Side-chain swaps in a minibinder against an alpha-D-phosphohexomutase domain

The starting design is a 73-residue minibinder that lays a strand and a helix against its target, an alpha-D-phosphohexomutase alpha/beta/alpha domain-containing protein from a Marinimicrobia bacterium.

Target sequence: MLIRSISGVRGLVKTDLLPKTCAAYAAGVHAMPPDGVIMIGRDSRPSGEQLSDAMVEILLNYGRDVISLGIVPTPRVQFMVERTDAVAGVVITASHNPIEWNGLKFIRGDGTFFPI

Starting binder: PANRPGYYIFYNPSDGDPGVSESSIPEDMSPRVIRIRLQSARIIEAELRDGEKLAATRRYIARLEAQLAEAEQ

This is the structural model for those sequences.
């Protein structure tokens, strides 16, 4: 089951938040902001690598340039998007959830969260 | 531009081996991507206190500035 909030989505990485699940969210983060560069970051959860790879591949297929910040806290992604000309951000994180969880958070160009 | 969209790693001198080699600065970056990488590197420059990391960051910035000038000409 995917849990939705104003800041994004969370789910179990074995059943609910899969690479293929990322397609709808990547489409949304491509469609919402203006043309420009998208930044991506993640926490250190092992599942983050495959989700990041999936998000990036789909965004590239849409024609988006992507800059990866690597493993950084969510506020760092927000700060970097706000203080550069990047038009949006994606953070792959589930905060304090158990390791079986992950999530996607979406950042506007001004550094605030937006729902997909 | 007809350039293929790219995936670029953020320069972070605190990552142990951040490297600023010719292979880590793609030649086909659009001016828009170069400008954002410059903005990001200048943020890092302002945060650094380590003289060697700061010097490396300034060399990286200079290479991006040169690449931007070439791409816009």
């Amino acid at each position: 089951m995917l849990i939705r909030s104003i800041s994004g989505v969370r789910g179990l990485v074995k059943t609910d938040l899969l690479p293929k699940t990322c397609a709808a969210y990547a489409a949304g983060v491509h469609a919402m902001p203006p043309d420009g560069v998208i930044m991506i970051g993640r926490d250190s959860r092992p599942s983050g690598e495959q989700l990041s790879d999936a998000m990036v591949e789909i965004l590239l297929n849409y024609g988006r340039d992507v800059i990866s910040l690597g493993i950084v806290p969510t506020p760092r992604v927000q700060f970097m998007v706000e203080r550069t000309d990047a038009v949006a951000g994606v953070v792959i994180t589930a905060s304090h959830n158990p390791i079986e969880w992950n999530g996607l958070k979406f950042i506007r160009g001004d550094g605030t969260f937006f729902p997909i | 531009p007809a350039n293929r969209p790219g995936y670029y790693i953020f320069y972070n001198p605190s990552d142990g081996d951040p490297g600023v080699s010719e292979s880590s600065i793609p030649e086909d970056m659009s001016p828009r991507v170069i400008r954002i990488r410059l903005q990001s590197a200048r943020i890092i420059e302002a945060e650094l206190r380590d003289g060697e990391k700061l010097a490396a960051t300034r060399r990286y910035i200079a290479r991006l500035e040169a690449q931007l000038a070439e791409a816009e000409q």

All structures and binding effects here are computed, and none has been measured.

Binder Gly6, Tyr8 and Phe10 form backbone hydrogen bonds with the target strand at Val66 and Ser68. The binder's second helix lies alongside, setting Ile36 against target Val37 and Ile67, and Ile43 against target Phe79 and Met80. Salt bridges join binder Arg32 to target Asp35 and binder Glu47 to target Arg76. Each trial swaps binder residues in the current lead, the best design so far.

Trial 1 makes Arg4Glu in the opening loop, where the arginine grazes target Asp65. With this swap, predicted binding weakens sharply. Glu4 finds no lasting contact, perhaps because nearby acidic target residues repel it. The starting design remains the lead.

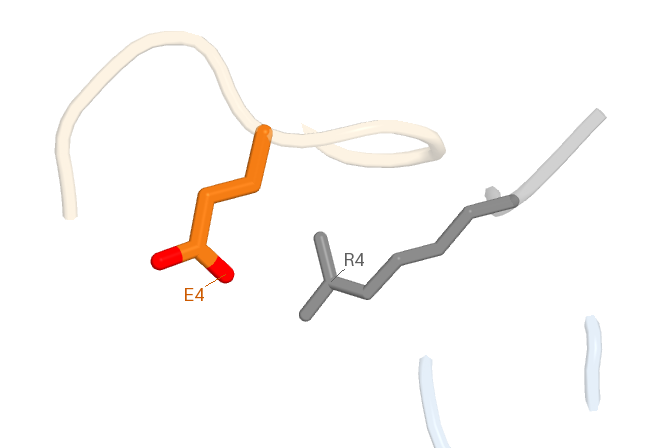
Arg4Glu, with the old binder overlaid on the new pose and the old side chain gray, the new orange and target residues blue, though none is near enough to draw here. The close-ups each come from a single predicted structure, whose polar contacts are dashed; the text follows the consensus of the predictions, so the two can differ.

Trial 2 makes Val33Met in the second helix, where valine rests against target Asp65. Basically, the swap pushes computed binding steeply downward, and it is dropped. The binder's placement becomes uncertain, so new contacts cannot be read. A long side chain may not fit where the helix meets the target strand.

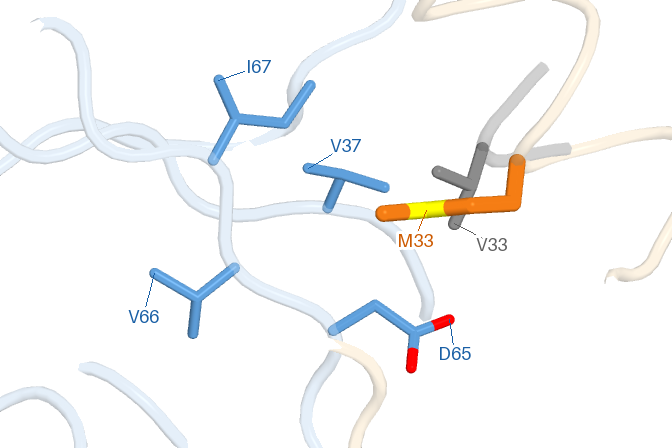
Val33Met near target Val37, Asp65, Val66 and Ile67.

Trial 3 makes Ser40Met further along that helix, where serine only skims target Met39, Met80 and Thr84. Under this swap, predicted affinity moves upward, giving a new lead. Met40 nestles against target Met39, Ile67 and Met80, an oily patch that probably prefers a nonpolar group to a hydroxyl. Binder Pro1 also settles against target Asp53 and Val56, and binder Arg4 against target Leu60.

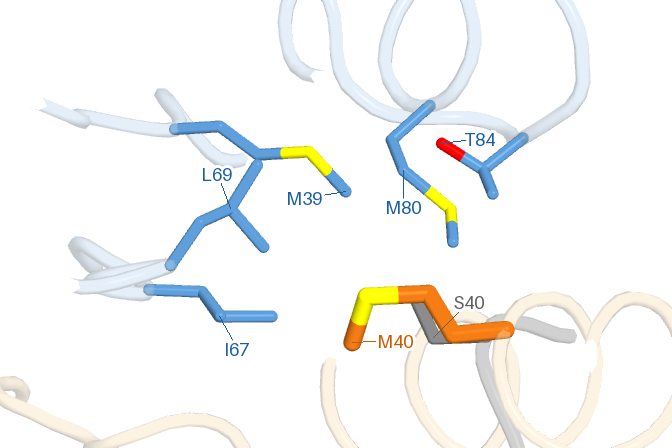
Ser40Met among target Met39, Ile67, Leu69, Met80 and Thr84.

Trial 4 combines Ser24Thr in the first helix with Ala71Leu in the third, both at positions without regular target contact. Per the model, the pair probably leaves recognition intact. Neither new side chain engages the target, and the lead stands.

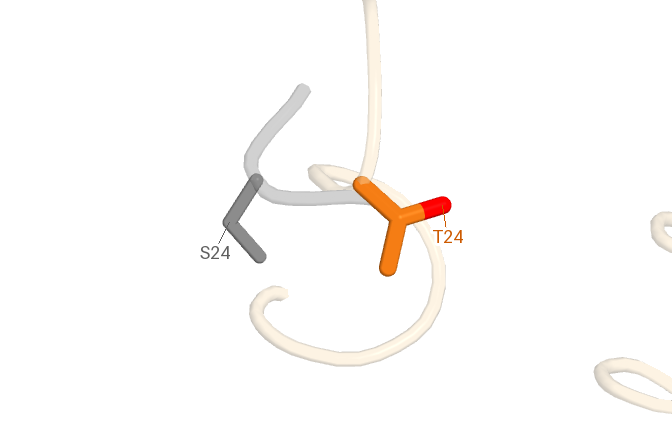
Ser24Thr, with no target residue near enough to draw.

Trial 5 makes Ala66Glu in the third helix, also off the interface. With this swap, predicted binding holds steady. The added charge has no target partner and is not kept.

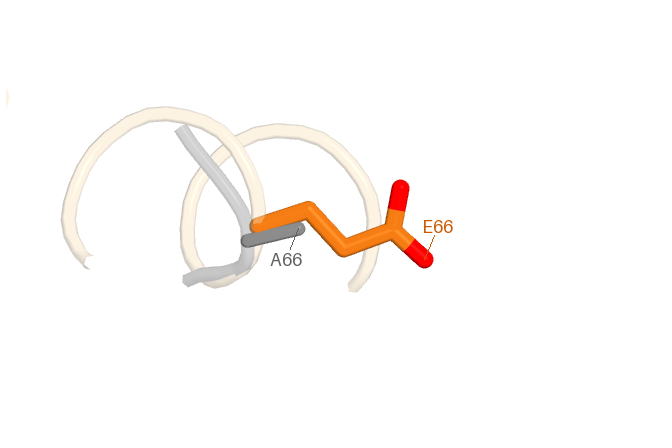
Ala66Glu, with no target residue in range.

Trial 6 makes Met40Ala, trimming the side chain that meets target Met39, Ile67 and Met80. Basically, computed binding goes nowhere, and Met40 stays. Ala40 reaches only target Met80, which binder Ile44 now touches too. Nonpolar character may matter more here than length.

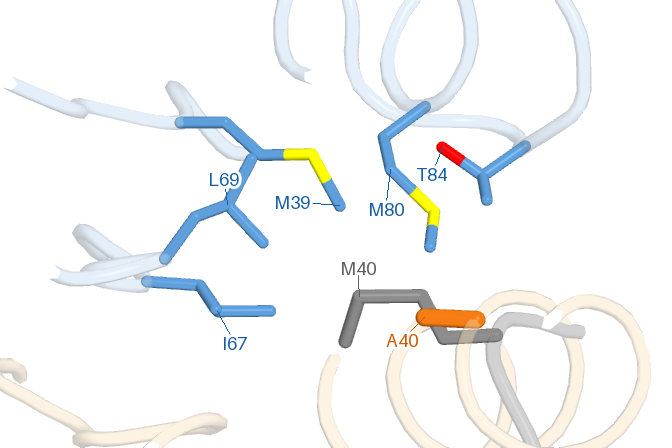
Met40Ala among target Met39, Ile67, Leu69, Met80 and Thr84.

Trial 7 combines Pro1Ser with Ala66Arg. The proline lies against target Asp53 and Val56, while the alanine is off the interface. Under these swaps, modeled affinity hardly moves, and the lead stands. Neither new residue holds a contact, and binder Arg4 loses a hydrogen bond to target Asn61, so these loop contacts seem dispensable.

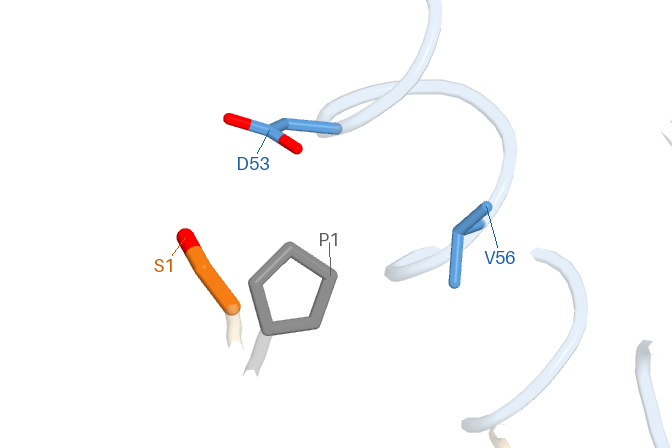
Pro1Ser near target Asp53 and Val56.

Trial 8 combines Phe10Val in the strand with Arg37Thr in the second helix. Phe10 pairs with the backbone of target Ser68 and touches target Leu69, while binder Arg37 brushes target Ile67. Per the model, recognition is probably unchanged, and neither swap is kept. Val10 preserves the backbone pairing and leans on target Ile67, which Thr37 only grazes. The pairing likely matters more than the ring.

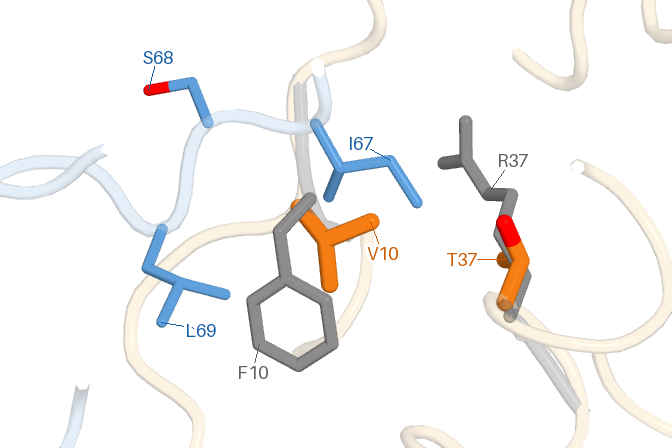
Phe10Val and Arg37Thr near target Ile67, Ser68 and Leu69.

Trial 9 combines Ser24Thr, off the interface, with Arg37Phe, where the arginine brushes target Ile67. With this pair, predicted binding improves greatly, and both swaps join Met40 in the lead. Phe37 presses on target Ile67, as does binder Val33 now, while Thr24 remains out of contact. An aromatic ring covering this hydrophobic side chain is the likeliest explanation, although Arg37Phe is never tested alone.

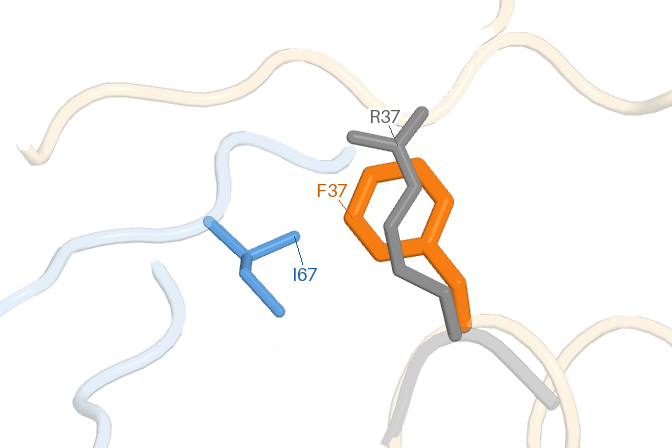
Arg37Phe beside target Ile67.

Trial 10 combines Ile9Val in the strand with Ile44Val in the second helix, where the isoleucines skim target Ser68 and Met80, respectively. Basically, computed binding stays put, as does the lead. Val9 still grazes target Ser68 and Val44 just reaches target Arg76, suggesting that both positions are peripheral.

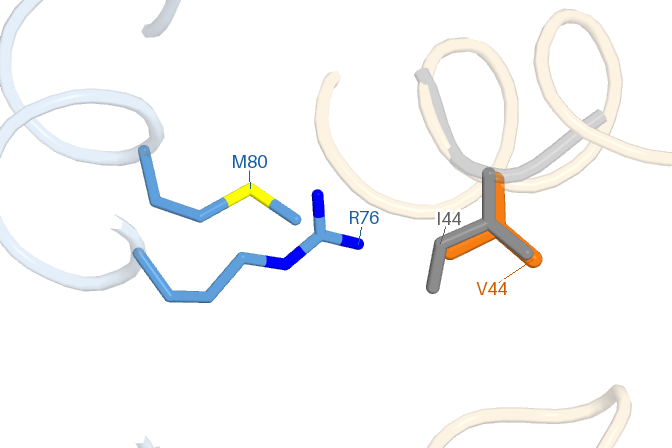
Ile44Val near target Arg76 and Met80.

Trial 11 combines Arg32Gln with Ile36Lys. Arg32 forms the salt bridge to target Asp35, and Ile36 sits among target Val37, Ile67, Thr84 and Asp85. Under these swaps, predicted affinity falls steeply, and both are dropped. The binder changes pose and Gln32 loses contact, while Lys36 touches target Val37 and forms a salt bridge with target Asp65. A charge may be ill suited to the isoleucine's largely nonpolar seat, though the two effects are not separated.

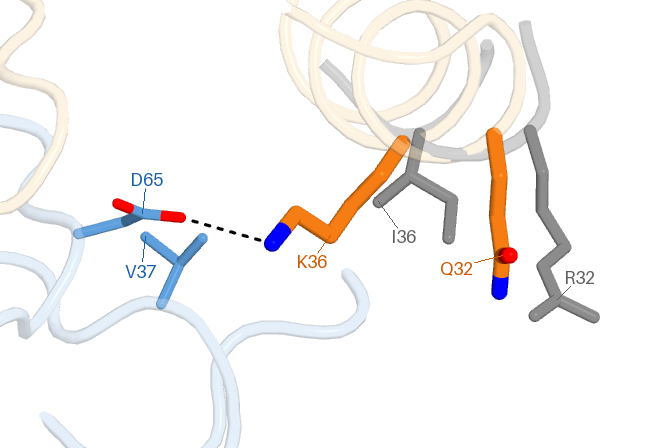
Ile36Lys and Arg32Gln near target Val37 and Asp65, with the old binder overlaid on the new pose.

Trial 12 combines Val33Thr with Glu47Arg. Val33 touches target Asp65 and Ile67, and Glu47 pairs with target Arg76. Per the model, recognition probably stays much the same, so the lead stands. Thr33, shaped like valine, keeps touching target Ile67 and hydrogen bonds to target Asp65, consistent with a site that needs a compact residue. Arg47 gives up the salt bridge and grazes target Phe79.

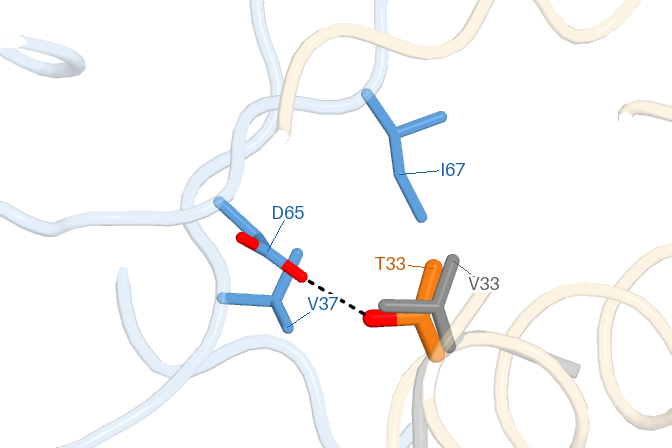
Val33Thr near target Val37, Asp65 and Ile67.

Trial 13 combines Ile9Lys, at the light contact with target Ser68, and Glu47Phe, at the salt bridge to target Arg76. With these swaps, predicted binding holds steady, and neither is kept. Lys9 skims target Ser68 and Phe47 skims target Phe79. Again the salt bridge appears optional.

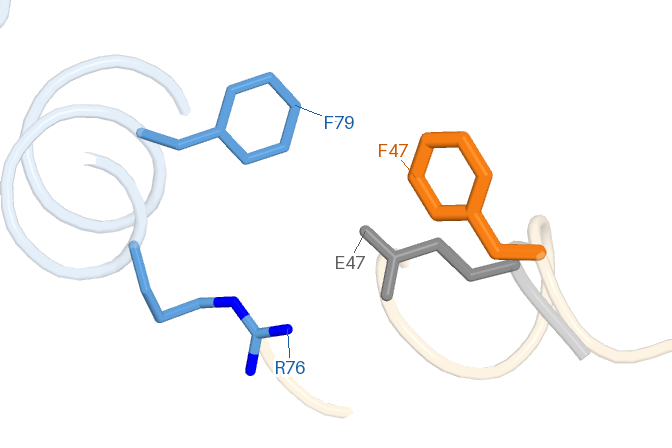
Glu47Phe near target Arg76 and Phe79.

Trial 14 combines Asn12Arg, in the loop after the strand, with Ser21Asp in the first helix. Neither original residue holds a target contact. Basically, computed binding is unmoved, and the lead stands. Arg12 hydrogen bonds to the backbone of target Ile71 and touches target Val72, while Asp21 stays clear. Binder Pro1 loses its contacts and binder Arg4 leaves target Leu60, possibly offsetting any gain.

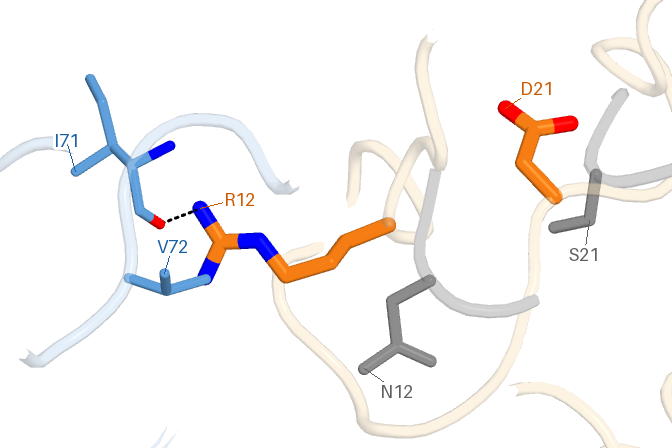
Asn12Arg and Ser21Asp, shown with target Ile71 and Val72.

Trial 15 makes Ile9Glu, where isoleucine grazes target Ser68. Under this swap, predicted affinity scarcely moves, and Ile9 stays. Glutamate makes the same faint contact. Having accepted valine and either charge, this position probably contributes little through its side chain.

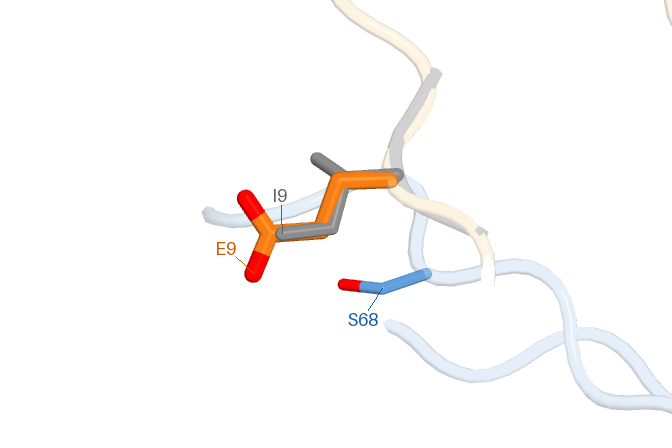
Ile9Glu beside target Ser68.

Trial 16 combines Arg4Lys with Phe37Gln. In the lead, Arg4 forms a salt bridge with target Glu57, touches target Leu60 and hydrogen bonds to target Asn61, while Phe37 covers target Ile67. Per the model, the pair probably impairs recognition, and it is dropped. Lys4 loses only the hydrogen bond, and Gln37 still touches target Ile67. Since that bond also disappears in trial 7 at little cost, trading the ring for a polar amide is the likelier cause.

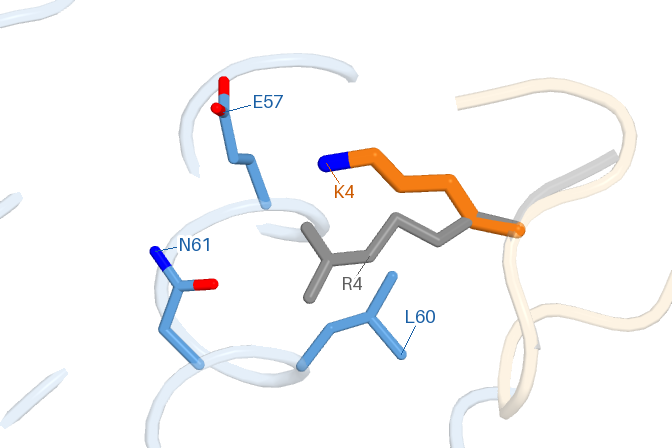
Arg4Lys near target Glu57, Leu60 and Asn61.

Trial 17 combines Arg4Tyr with Arg32Asp, replacing the arginines that pair with target Glu57 and Asp35. With these swaps, predicted binding holds steady, and the lead stands. Tyr4 keeps only the contact with target Leu60, and Asp32 has no partner. Neither salt bridge seems essential, which points toward Ile36Lys as the trouble in trial 11.

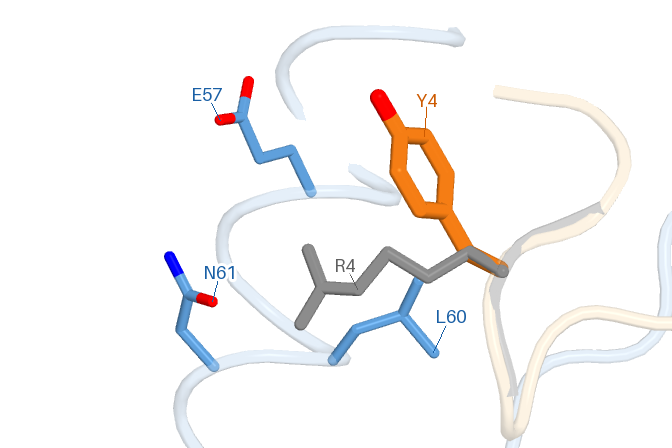
Arg4Tyr near target Glu57, Leu60 and Asn61.

Trial 18 combines Pro1Tyr with Met40Val. Pro1 touches target Asp53 and Val56, and Met40 touches target Met39, Ile67 and Met80. Basically, computed binding stays level, and neither swap is kept. Tyr1 has no steady contact, and Val40 reaches only target Met80. Binder Phe10 also leaves target Leu69, and binder Ile36 leaves target Thr84. As with alanine, a smaller nonpolar residue seems sufficient at position 40.

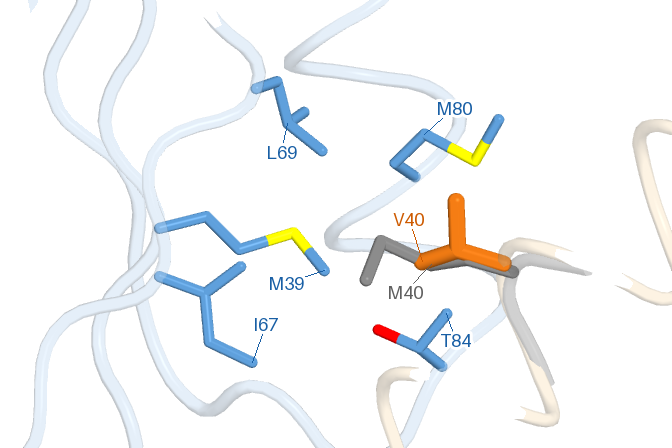
Met40Val among target Met39, Ile67, Leu69, Met80 and Thr84.

The best design overall comes from trial 9 and carries Ser24Thr, Arg37Phe and Ser40Met. Its interface is confidently modeled, and its predicted binding is far better than that of the start.

Final binder: PANRPGYYIFYNPSDGDPGVSESTIPEDMSPRVIRIFLQMARIIEAELRDGEKLAATRRYIARLEAQLAEAEQ

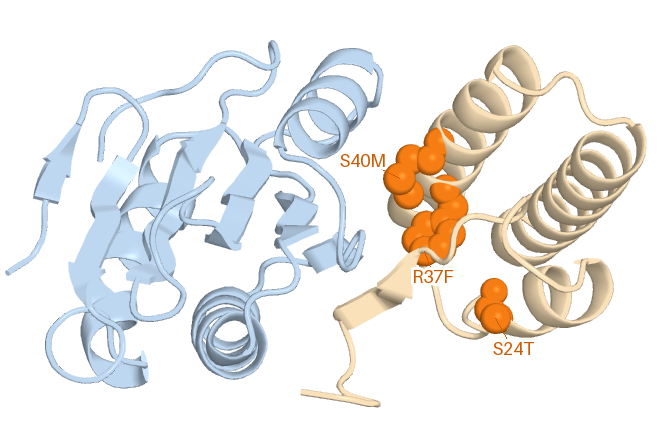
The final complex, with the target pale blue, the binder pale orange and the changed side chains as orange spheres.

For this target, the predictions favor a binder strand paired with the backbone of target Val66 and Ser68, beside a helix that covers the nonpolar surface around target Val37, Met39, Ile67 and Met80. On the binder, they favor a compact valine or threonine at 33, isoleucine at 36, phenylalanine at 37 and a nonpolar residue at 40, where methionine, alanine and valine perform similarly. Binder Tyr7, Gln39 and Ile43 also sit in the interface but are never varied. The outlying salt bridges appear replaceable, and binder positions 1, 9 and 66 are permissive. The predictions argue against glutamate at binder position 4 and methionine at 33 and, less directly, against lysine at 36 and glutamine at 37.